# Mutating a nanobody against an ArpU family transcriptional regulator

Target, an ArpU family transcriptional regulator from Paenibacillus antarcticus: MGAMEQLELFPKATESDIELAIQFLIEYPEMMAALKAMDRIGELSPSQKLLYASYKDKVETINIAVSSIIDEEVKDIIQHRYFKVSRRKYTVMRFQGKMSESTIDRRIEKGLITITNTLKVAGII

Starting nanobody, numbered sequentially rather than by an antibody scheme: QVQLVESGGGLVQAGGSLRLSCAASGYTPFILALGWFRQAPGKEREGVAAMIIRLGLILYADSVKGRFTISRDKGKNTVYLQMDSLKPEDTATYYCAAEADTYTPDLEDHWGQGTQVTVSS

Folding the sequences together gives this model.
């Protein structure tokens, strides 16, 4: 009840919010590559400095959101699903010796809700 | 594994042009970024141009803006560097680089062997 009342002071996650969070997770490696490339180029234009700050804020907020997942197995599955492989089936193959495919899907969903809520509070979604 | 092969270097007079090519092969679905770096004798390797493929971001060092253009063939795993209005200070070994996303969370750098560009005054 208290956690839900705290969330009502900030927008609650919807299905479309979760879809946006998924897009940010998919883009996370590319934002990391962009930050690395900008560091190596050295001299950034004013518009590129704004983009750098935006990508850095998103990357850091995603890092915080993933680290806020208390269940280590949920965190592991999320990191594998979005940061280590490009396709769900590879995550199923990695984890199905430990739990059913439906359990893997439920744990991905649980982690996505946690991440989405953090991204909404931070104003990134 | 990603393999990168550069070509197109050579000797050119100041004010001239060259087009460098870099063919990427191997397991290319995991390439996130392509770029060009250069290193002159006695100097640190520096970034020249980069392309972040899905974000569509293109970056240039200030020293080459307006003179160099990075591009990519949509149907091929080939990245180009068109170098116009070349200056003697552009003389360097030019390296193609790729950032690949692997089954680990870390990005991996992949480098070509380099191609020499020499600009005479």
């Amino acid at each position: 009840m208290g956690a839900m009342e705290q969330l009502e002071l900030f927008p609650k996650a919807t299905e479309s919010d979760i879809e946006l969070a998924i897009q940010f997770l998919i883009e996370y490696p590319e934002m990391m590559a962009a930050l690395k490339a900008m560091d190596r180029i050295g001299e950034l234009s004013p518009s590129q400095k704004l983009l750098y700050a935006s990508y850095k804020d998103k990357v850091e907020t995603i890092n915080i959101a993933v680290s806020s997942i208390i269940d280590e197995e949920v965190k592991d599955i999320i990191q594998h699903r979005y940061f280590k492989v490009s396709r769900r089936k590879y995550t199923v193959m990695r984890f199905q010796g430990k739990m059913s495919e439906s359990t893997i899907d439920r744990r991905i969903e649980k982690g996505l809700i946690t991440i989405t809520n953090t991204l909404k509070v931070a104003g990134i979604i | 594994q990603v393999q990168l092969v550069e070509s197109g270097g050579g000797l050119v007079q100041a004010g001239g042009s060259l087009r460098l090519s870099c063919a990427a092969s191997g397991y290319t679905p995991f390439i996130l970024a392509l770029g060009w770096f250069r290193q002159a004798p006695g100097k640190e390797r520096e970034g020249v141009a980069a392309m972040i493929i899905r974000l569509g971001l293109i970056l240039y060092a200030d020293s080459v803006k307006g003179r160099f253009t990075i591009s990519r063939d949509k149907g091929k795993n080939t990245v180009y560097l068109q170098m116009d209005s070349l200056k003697p200070e552009d003389t360097a070994t030019y390296y193609c680089a790729a950032e690949a996303d692997t089954y680990t969370p870390d990005l991996e750098d992949h480098w070509g062997q380099g191609t020499q560009v020499t600009v005479s005054s």

All structures and outcomes here come from computer predictions, and none has been measured in an experiment.

## 1. D109E

Is the D109E mutant predicted to bind the target more tightly than the starting design?

Result: No, about as tightly, so the starting design stays. In the binder's CDR3, D109 forms salt bridges with target K36 and R40. Glutamate keeps these and also rests against K36, suggesting that either acid can reach this positive patch.

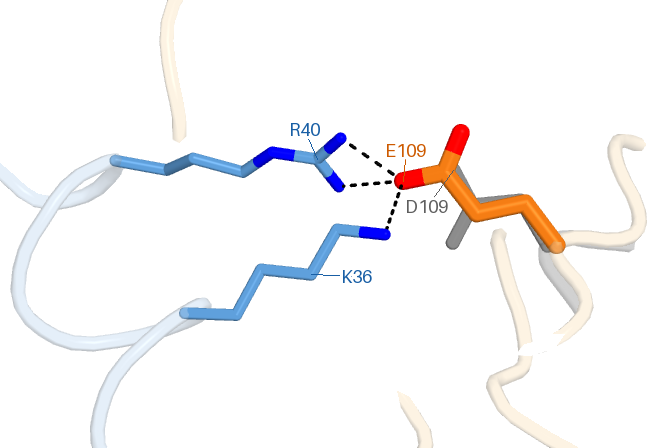
D109E beside target K36 and R40, with the old side chain gray, the new one orange and the target's residues blue. In every panel, a dashed line is a polar contact in that particular model; the description keeps to bonds found in a majority of the models.

## 2. L32I

With L32I, how would the binder fare against the starting design?

Result: Likely on par, and the mutation is not kept. L32 in CDR1 lies against target P29, E30 and A33, while isoleucine reaches only E30. The lost contacts appear to matter little.

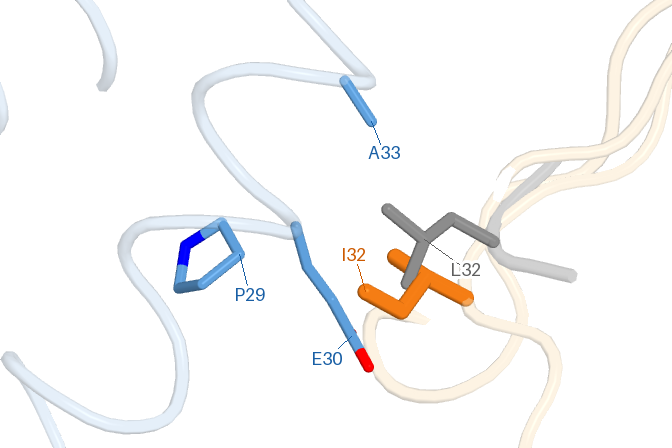
L32I with target P29, E30 and A33.

## 3. D101M

Does D101M undermine the starting design's predicted binding?

Result: No, it builds on it, and this becomes the best design so far. D101 in CDR3 only grazes target P29 and F83. Methionine settles against both, as well as K84 and V85. A flexible, nonpolar side chain probably suits this largely hydrophobic surface better than a short, charged one.

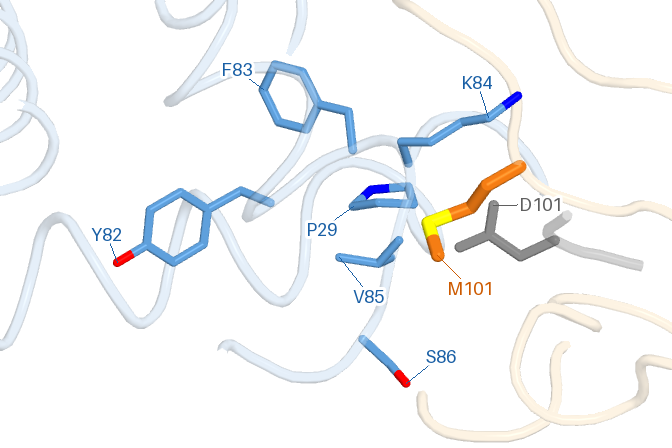
D101M with target P29 and the stretch from Y82 to S86.

## 4. F30D

Is the F30D mutant expected to bind more tightly than the best design so far?

Result: No, about as tightly, and F30 stays. This CDR1 ring lies against target V85 and Y90. Aspartate gives up that packing and hydrogen bonds to target S86. Either the exchange is even or the position contributes little.

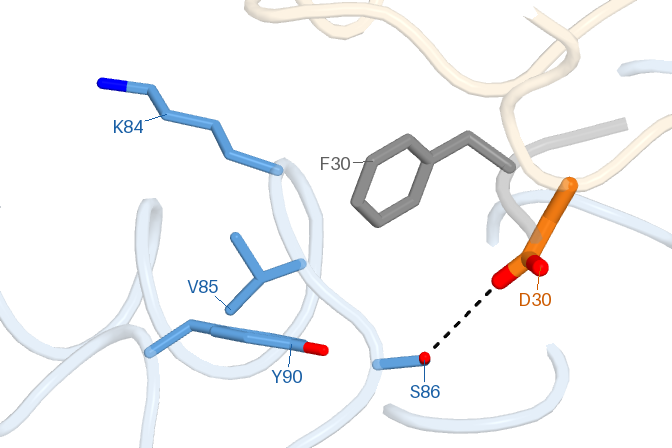
F30D with target K84, V85, S86 and Y90.

## 5. A33Q

Were the binder to carry A33Q, how would it compare with the best design so far?

Result: Likely worse, so alanine stays. The binder's A33, in CDR1, just brushes the target's own A33. Glutamine brushes target A37 too, while binder L57 loses contact with target M38. The larger side chain may disturb nearby packing, but these small changes do not clearly explain the decline.

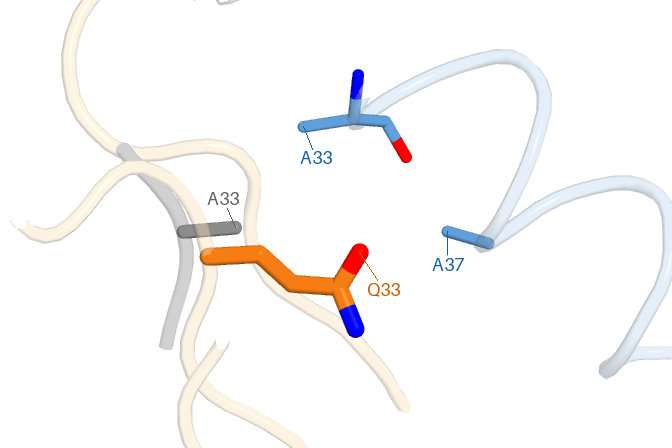
The binder's A33Q with target A33 and A37.

## 6. L32F/R54K/L107F/D109Y

Does L32F/R54K/L107F/D109Y weaken the predicted binding of the best design so far?

Result: Yes, it weakens it, and the set is dropped. On the binder, F32 adds a contact with target A33, and K54 in CDR2 keeps arginine's packing and backbone hydrogen bond with target E30. In CDR3, F107 touches target P29 in place of M32 and A33.

Y109 lies against target R40 and hydrogen bonds to it, but the salt bridges to K36 and R40 are gone. Binder E99 also loses its salt bridge to R40. Weaker charge pairing is a plausible cause, though no mutation is tested alone.

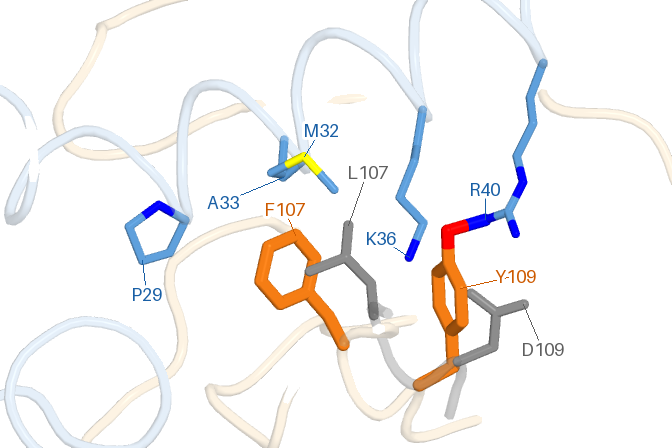
L107F and D109Y with target P29, M32, A33, K36 and R40.

## 7. F30W/R54D/L55N/D109Q

Does the F30W/R54D/L55N/D109Q mutant bind more tightly in the model than the best design so far?

Result: No, it is predicted to bind far less tightly and is discarded. It cannot be placed reliably on the target, so its contacts are unknown. Beforehand, binder F30 touches target V85 and Y90, R54 and L55 make backbone hydrogen bonds to target E30, L55 also rests on target M31 and Y55, and D109 pairs with target K36 and R40.

The mutations enlarge the ring at 30, put an acid near target E30, make a hydrophobic contact polar and remove the charge at 109. Any of these could contribute.

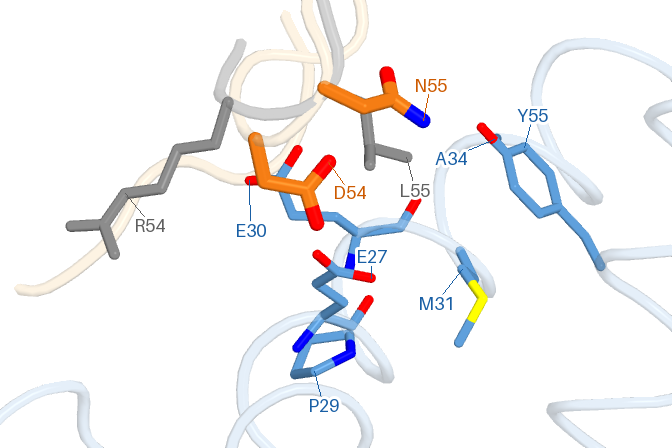
L55N and R54D, laid onto the earlier design's pose, near target E27, E30, M31 and Y55.

## 8. P105R

How would a binder carrying P105R fare against the best design so far?

Result: Likely on par, so P105 stays. This CDR3 proline has no consistent contact with the target. Arginine hydrogen bonds to target Q79 and lies against F83, and binder Y103 gains packing with target K84. The cost of immobilizing a long side chain may offset these gains.

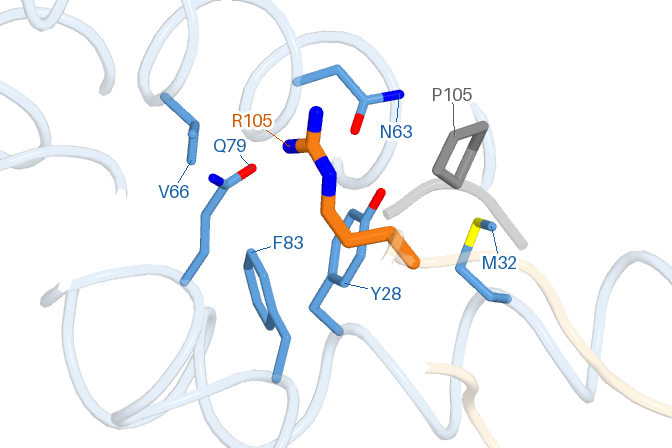
P105R with target Y28, M32, N63, V66, Q79 and F83.

## 9. I52P

Does I52P undercut the predicted binding of the best design so far?

Result: Yes, severely, and it is not kept. I52 in CDR2 sits against E30, A33 and A34 on a target helix, whereas proline retains only A34. Binder R54 and L55 lose their backbone hydrogen bonds to target E30, and L55 leaves target M31, although R54 gains a salt bridge to E30. Proline probably bends the loop out of the shape that fits this helix.

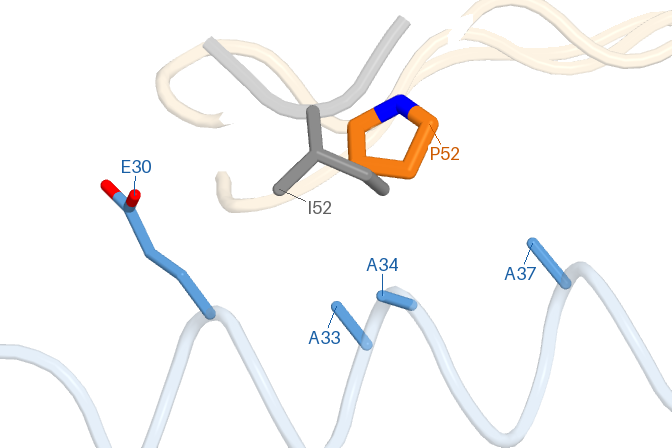
I52P with target E30, A33, A34 and A37.

## 10. L59W

Is the L59W mutant predicted to hold the target more tightly than the best design so far?

Result: No, far less tightly, so leucine stays. L59 in CDR2 rests on target A37 and M38. With tryptophan, the model finds no trustworthy arrangement of the complex. The large ring may not fit against the helix, but that is an inference from size alone.

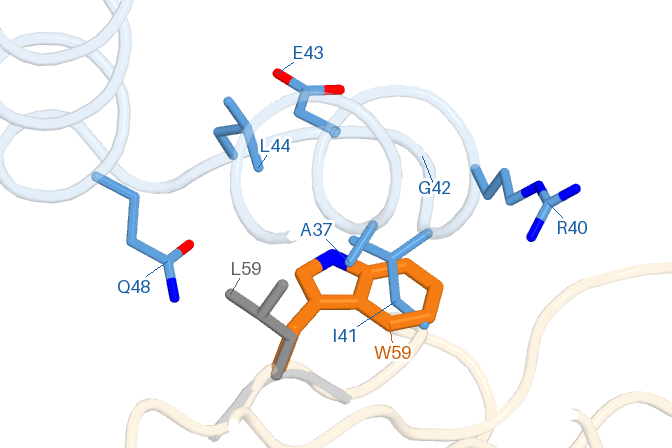
L59W, laid onto the earlier design's pose, near target A37, R40, I41 and Q48.

## 11. I52F

If the binder carried I52F, how would it compare with the best design so far?

Result: Likely far worse, and I52 stays. Phenylalanine keeps target A33 and A34 but exchanges E30 for A37. Elsewhere, binder F37 and E99 lose their packing and salt bridge, respectively, with target R40, and binder L57 leaves target M38. New contacts with target I26 and K84 suggest that the ring shifts the binder. Together with I52P, this points to a site that demands a particular shape.

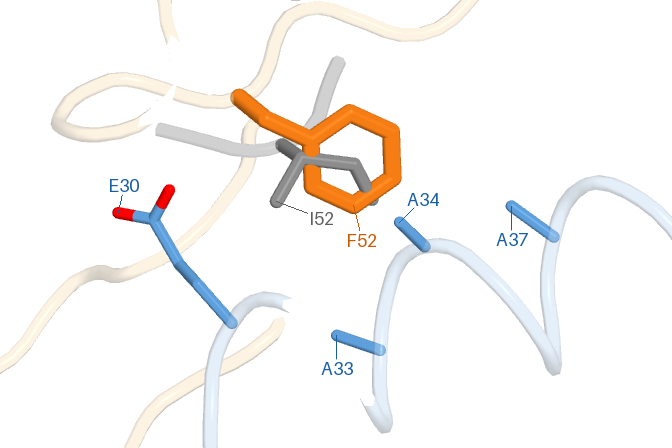
I52F with target E30, A33, A34 and A37.

## 12. E99V/A100T/Y103G/T104I

Does E99V/A100T/Y103G/T104I undermine what the best design so far is predicted to do well?

Result: No, it builds on it, and all four CDR3 mutations carry forward. Binder T104 has no lasting target contact, but I104 nestles among target Y28, V66, Q79 and F83. Position 100 stays clear of the target, and G103, like the tyrosine it replaces, makes only glancing contact. V99 gives up the salt bridges to target K36 and R40, so these are dispensable in this combination.

Binder M101 also gains contact with target Y28. Burying isoleucine in a mostly hydrophobic patch is an appealing explanation, but the credit belongs to the set.

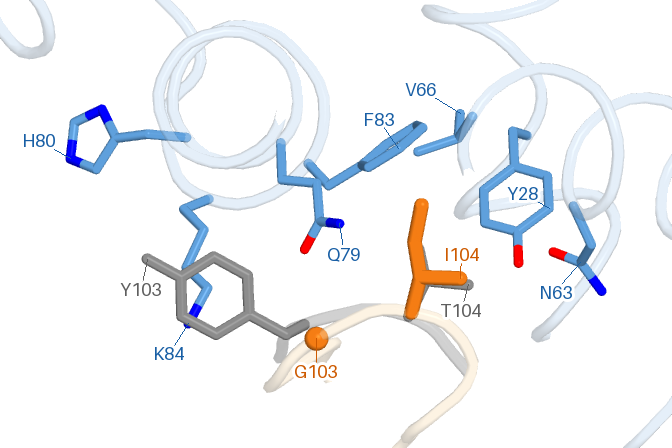
T104I and Y103G with target Y28, N63, V66, Q79, H80, F83 and K84.

## 13. P105G

Is the P105G mutant expected to bind more tightly than the best design so far?

Result: Yes, more tightly, and it becomes the best design so far. Binder P105 now skims target Y28 and M32. Glycine makes a backbone hydrogen bond to Y28, and neighboring I104 gains one to target Q79, although framework G47 loses one to target R40.

Glycine frees the backbone and supplies the NH that proline lacks, which may let the loop settle. Arginine also has that NH yet gave no gain in the earlier CDR3, so small size or the new neighbors probably matter too.

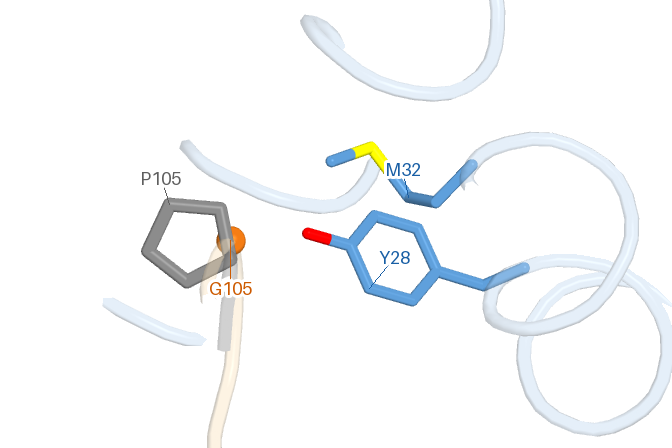
P105G with target Y28 and M32.

## 14. F30G

Were the binder to carry F30G, how would it fare against the best design so far?

Result: Likely on par, and F30 is retained. Its ring lies along target K84, V85 and S86, contacts that glycine cannot keep. Binder T102 and I104 lose their backbone hydrogen bonds to target K84 and Q79, while binder L32 and L57 regain target A33 and M38. As with F30D, the ring appears dispensable.

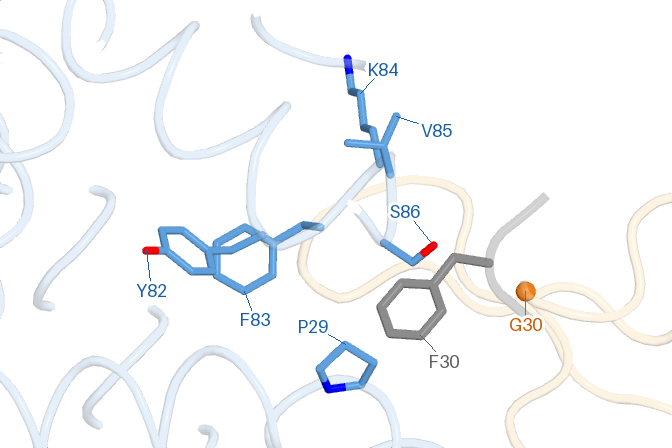
F30G with target P29 and the stretch from Y82 to S86.

## 15. I52L/R54K/I104T/D109Y

Does I52L/R54K/I104T/D109Y erode the predicted binding of the best design so far?

Result: Yes, greatly, and the set is dropped. Binder L52 keeps isoleucine's contacts with target E30, A33 and A34. K54 retains the backbone hydrogen bond to target E30 but loses the packing. Y109 rests on target R40 without the salt bridges to it and K36.

T104 only grazes target Q79, giving up isoleucine's hydrogen bond there and its packing with Y28, N63, V66 and F83. Binder T102 and G105 lose their backbone hydrogen bonds too. Loosening of CDR3 plausibly contributes, though the mutations cannot be separated.

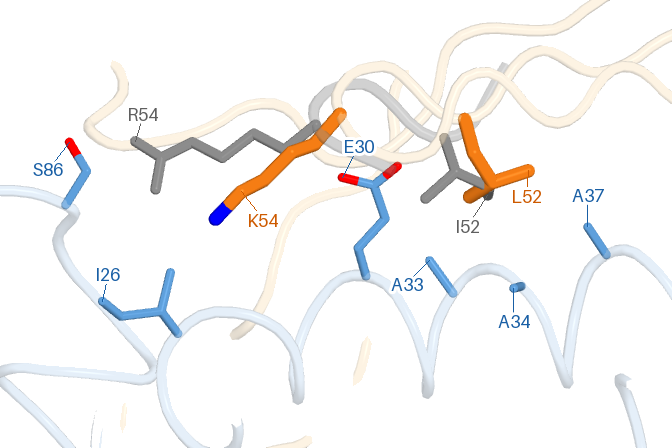
I52L and R54K with target I26, E30, A33, A34, A37 and S86.

## The best design and what the target wants

The best design comes from mutant 13 and carries E99V/A100T/D101M/Y103G/T104I/P105G, all in CDR3. It is predicted to bind far better than the starting nanobody, with a confidently modelled interface.

Its sequence: QVQLVESGGGLVQAGGSLRLSCAASGYTPFILALGWFRQAPGKEREGVAAMIIRLGLILYADSVKGRFTISRDKGKNTVYLQMDSLKPEDTATYYCAAVTMTGIGDLEDHWGQGTQVTVSS

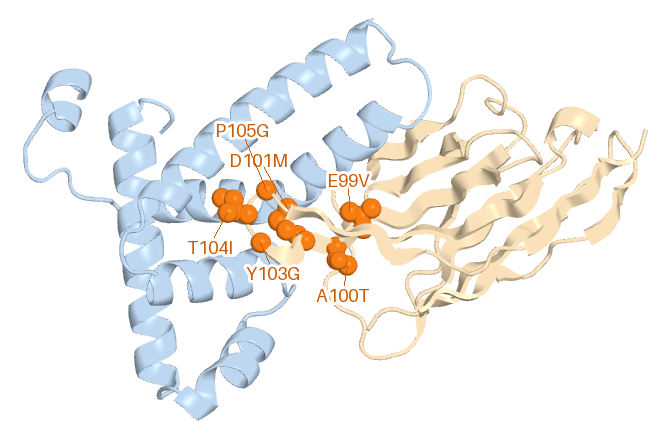
The final complex, with the target pale blue, the binder pale orange and side chains that differ from the start as orange spheres.

The predictions favor a nonpolar CDR3 against the target surface around Y28, P29 and F83. Methionine at binder position 101 and glycine at 105 each help as single mutations. Isoleucine at 104 fills the patch by target V66 and Q79, though its support comes only from combined changes.

Along the target helix from E30 to M38, they favor keeping the aliphatic I52, L55 and L59 of CDR2, along with the backbone hydrogen bonds from positions 54 and 55 to target E30. Either acid at 109 suits target K36 and R40, and every mutant lacking one fares worse, always with other mutations present. Binder position 30 tolerates aspartate or glycine, and 32 tolerates isoleucine.

The changes to avoid, by these predictions, are proline or phenylalanine at 52, tryptophan at 59 and glutamine at 33, all places where the binder seems to fit the helix closely already.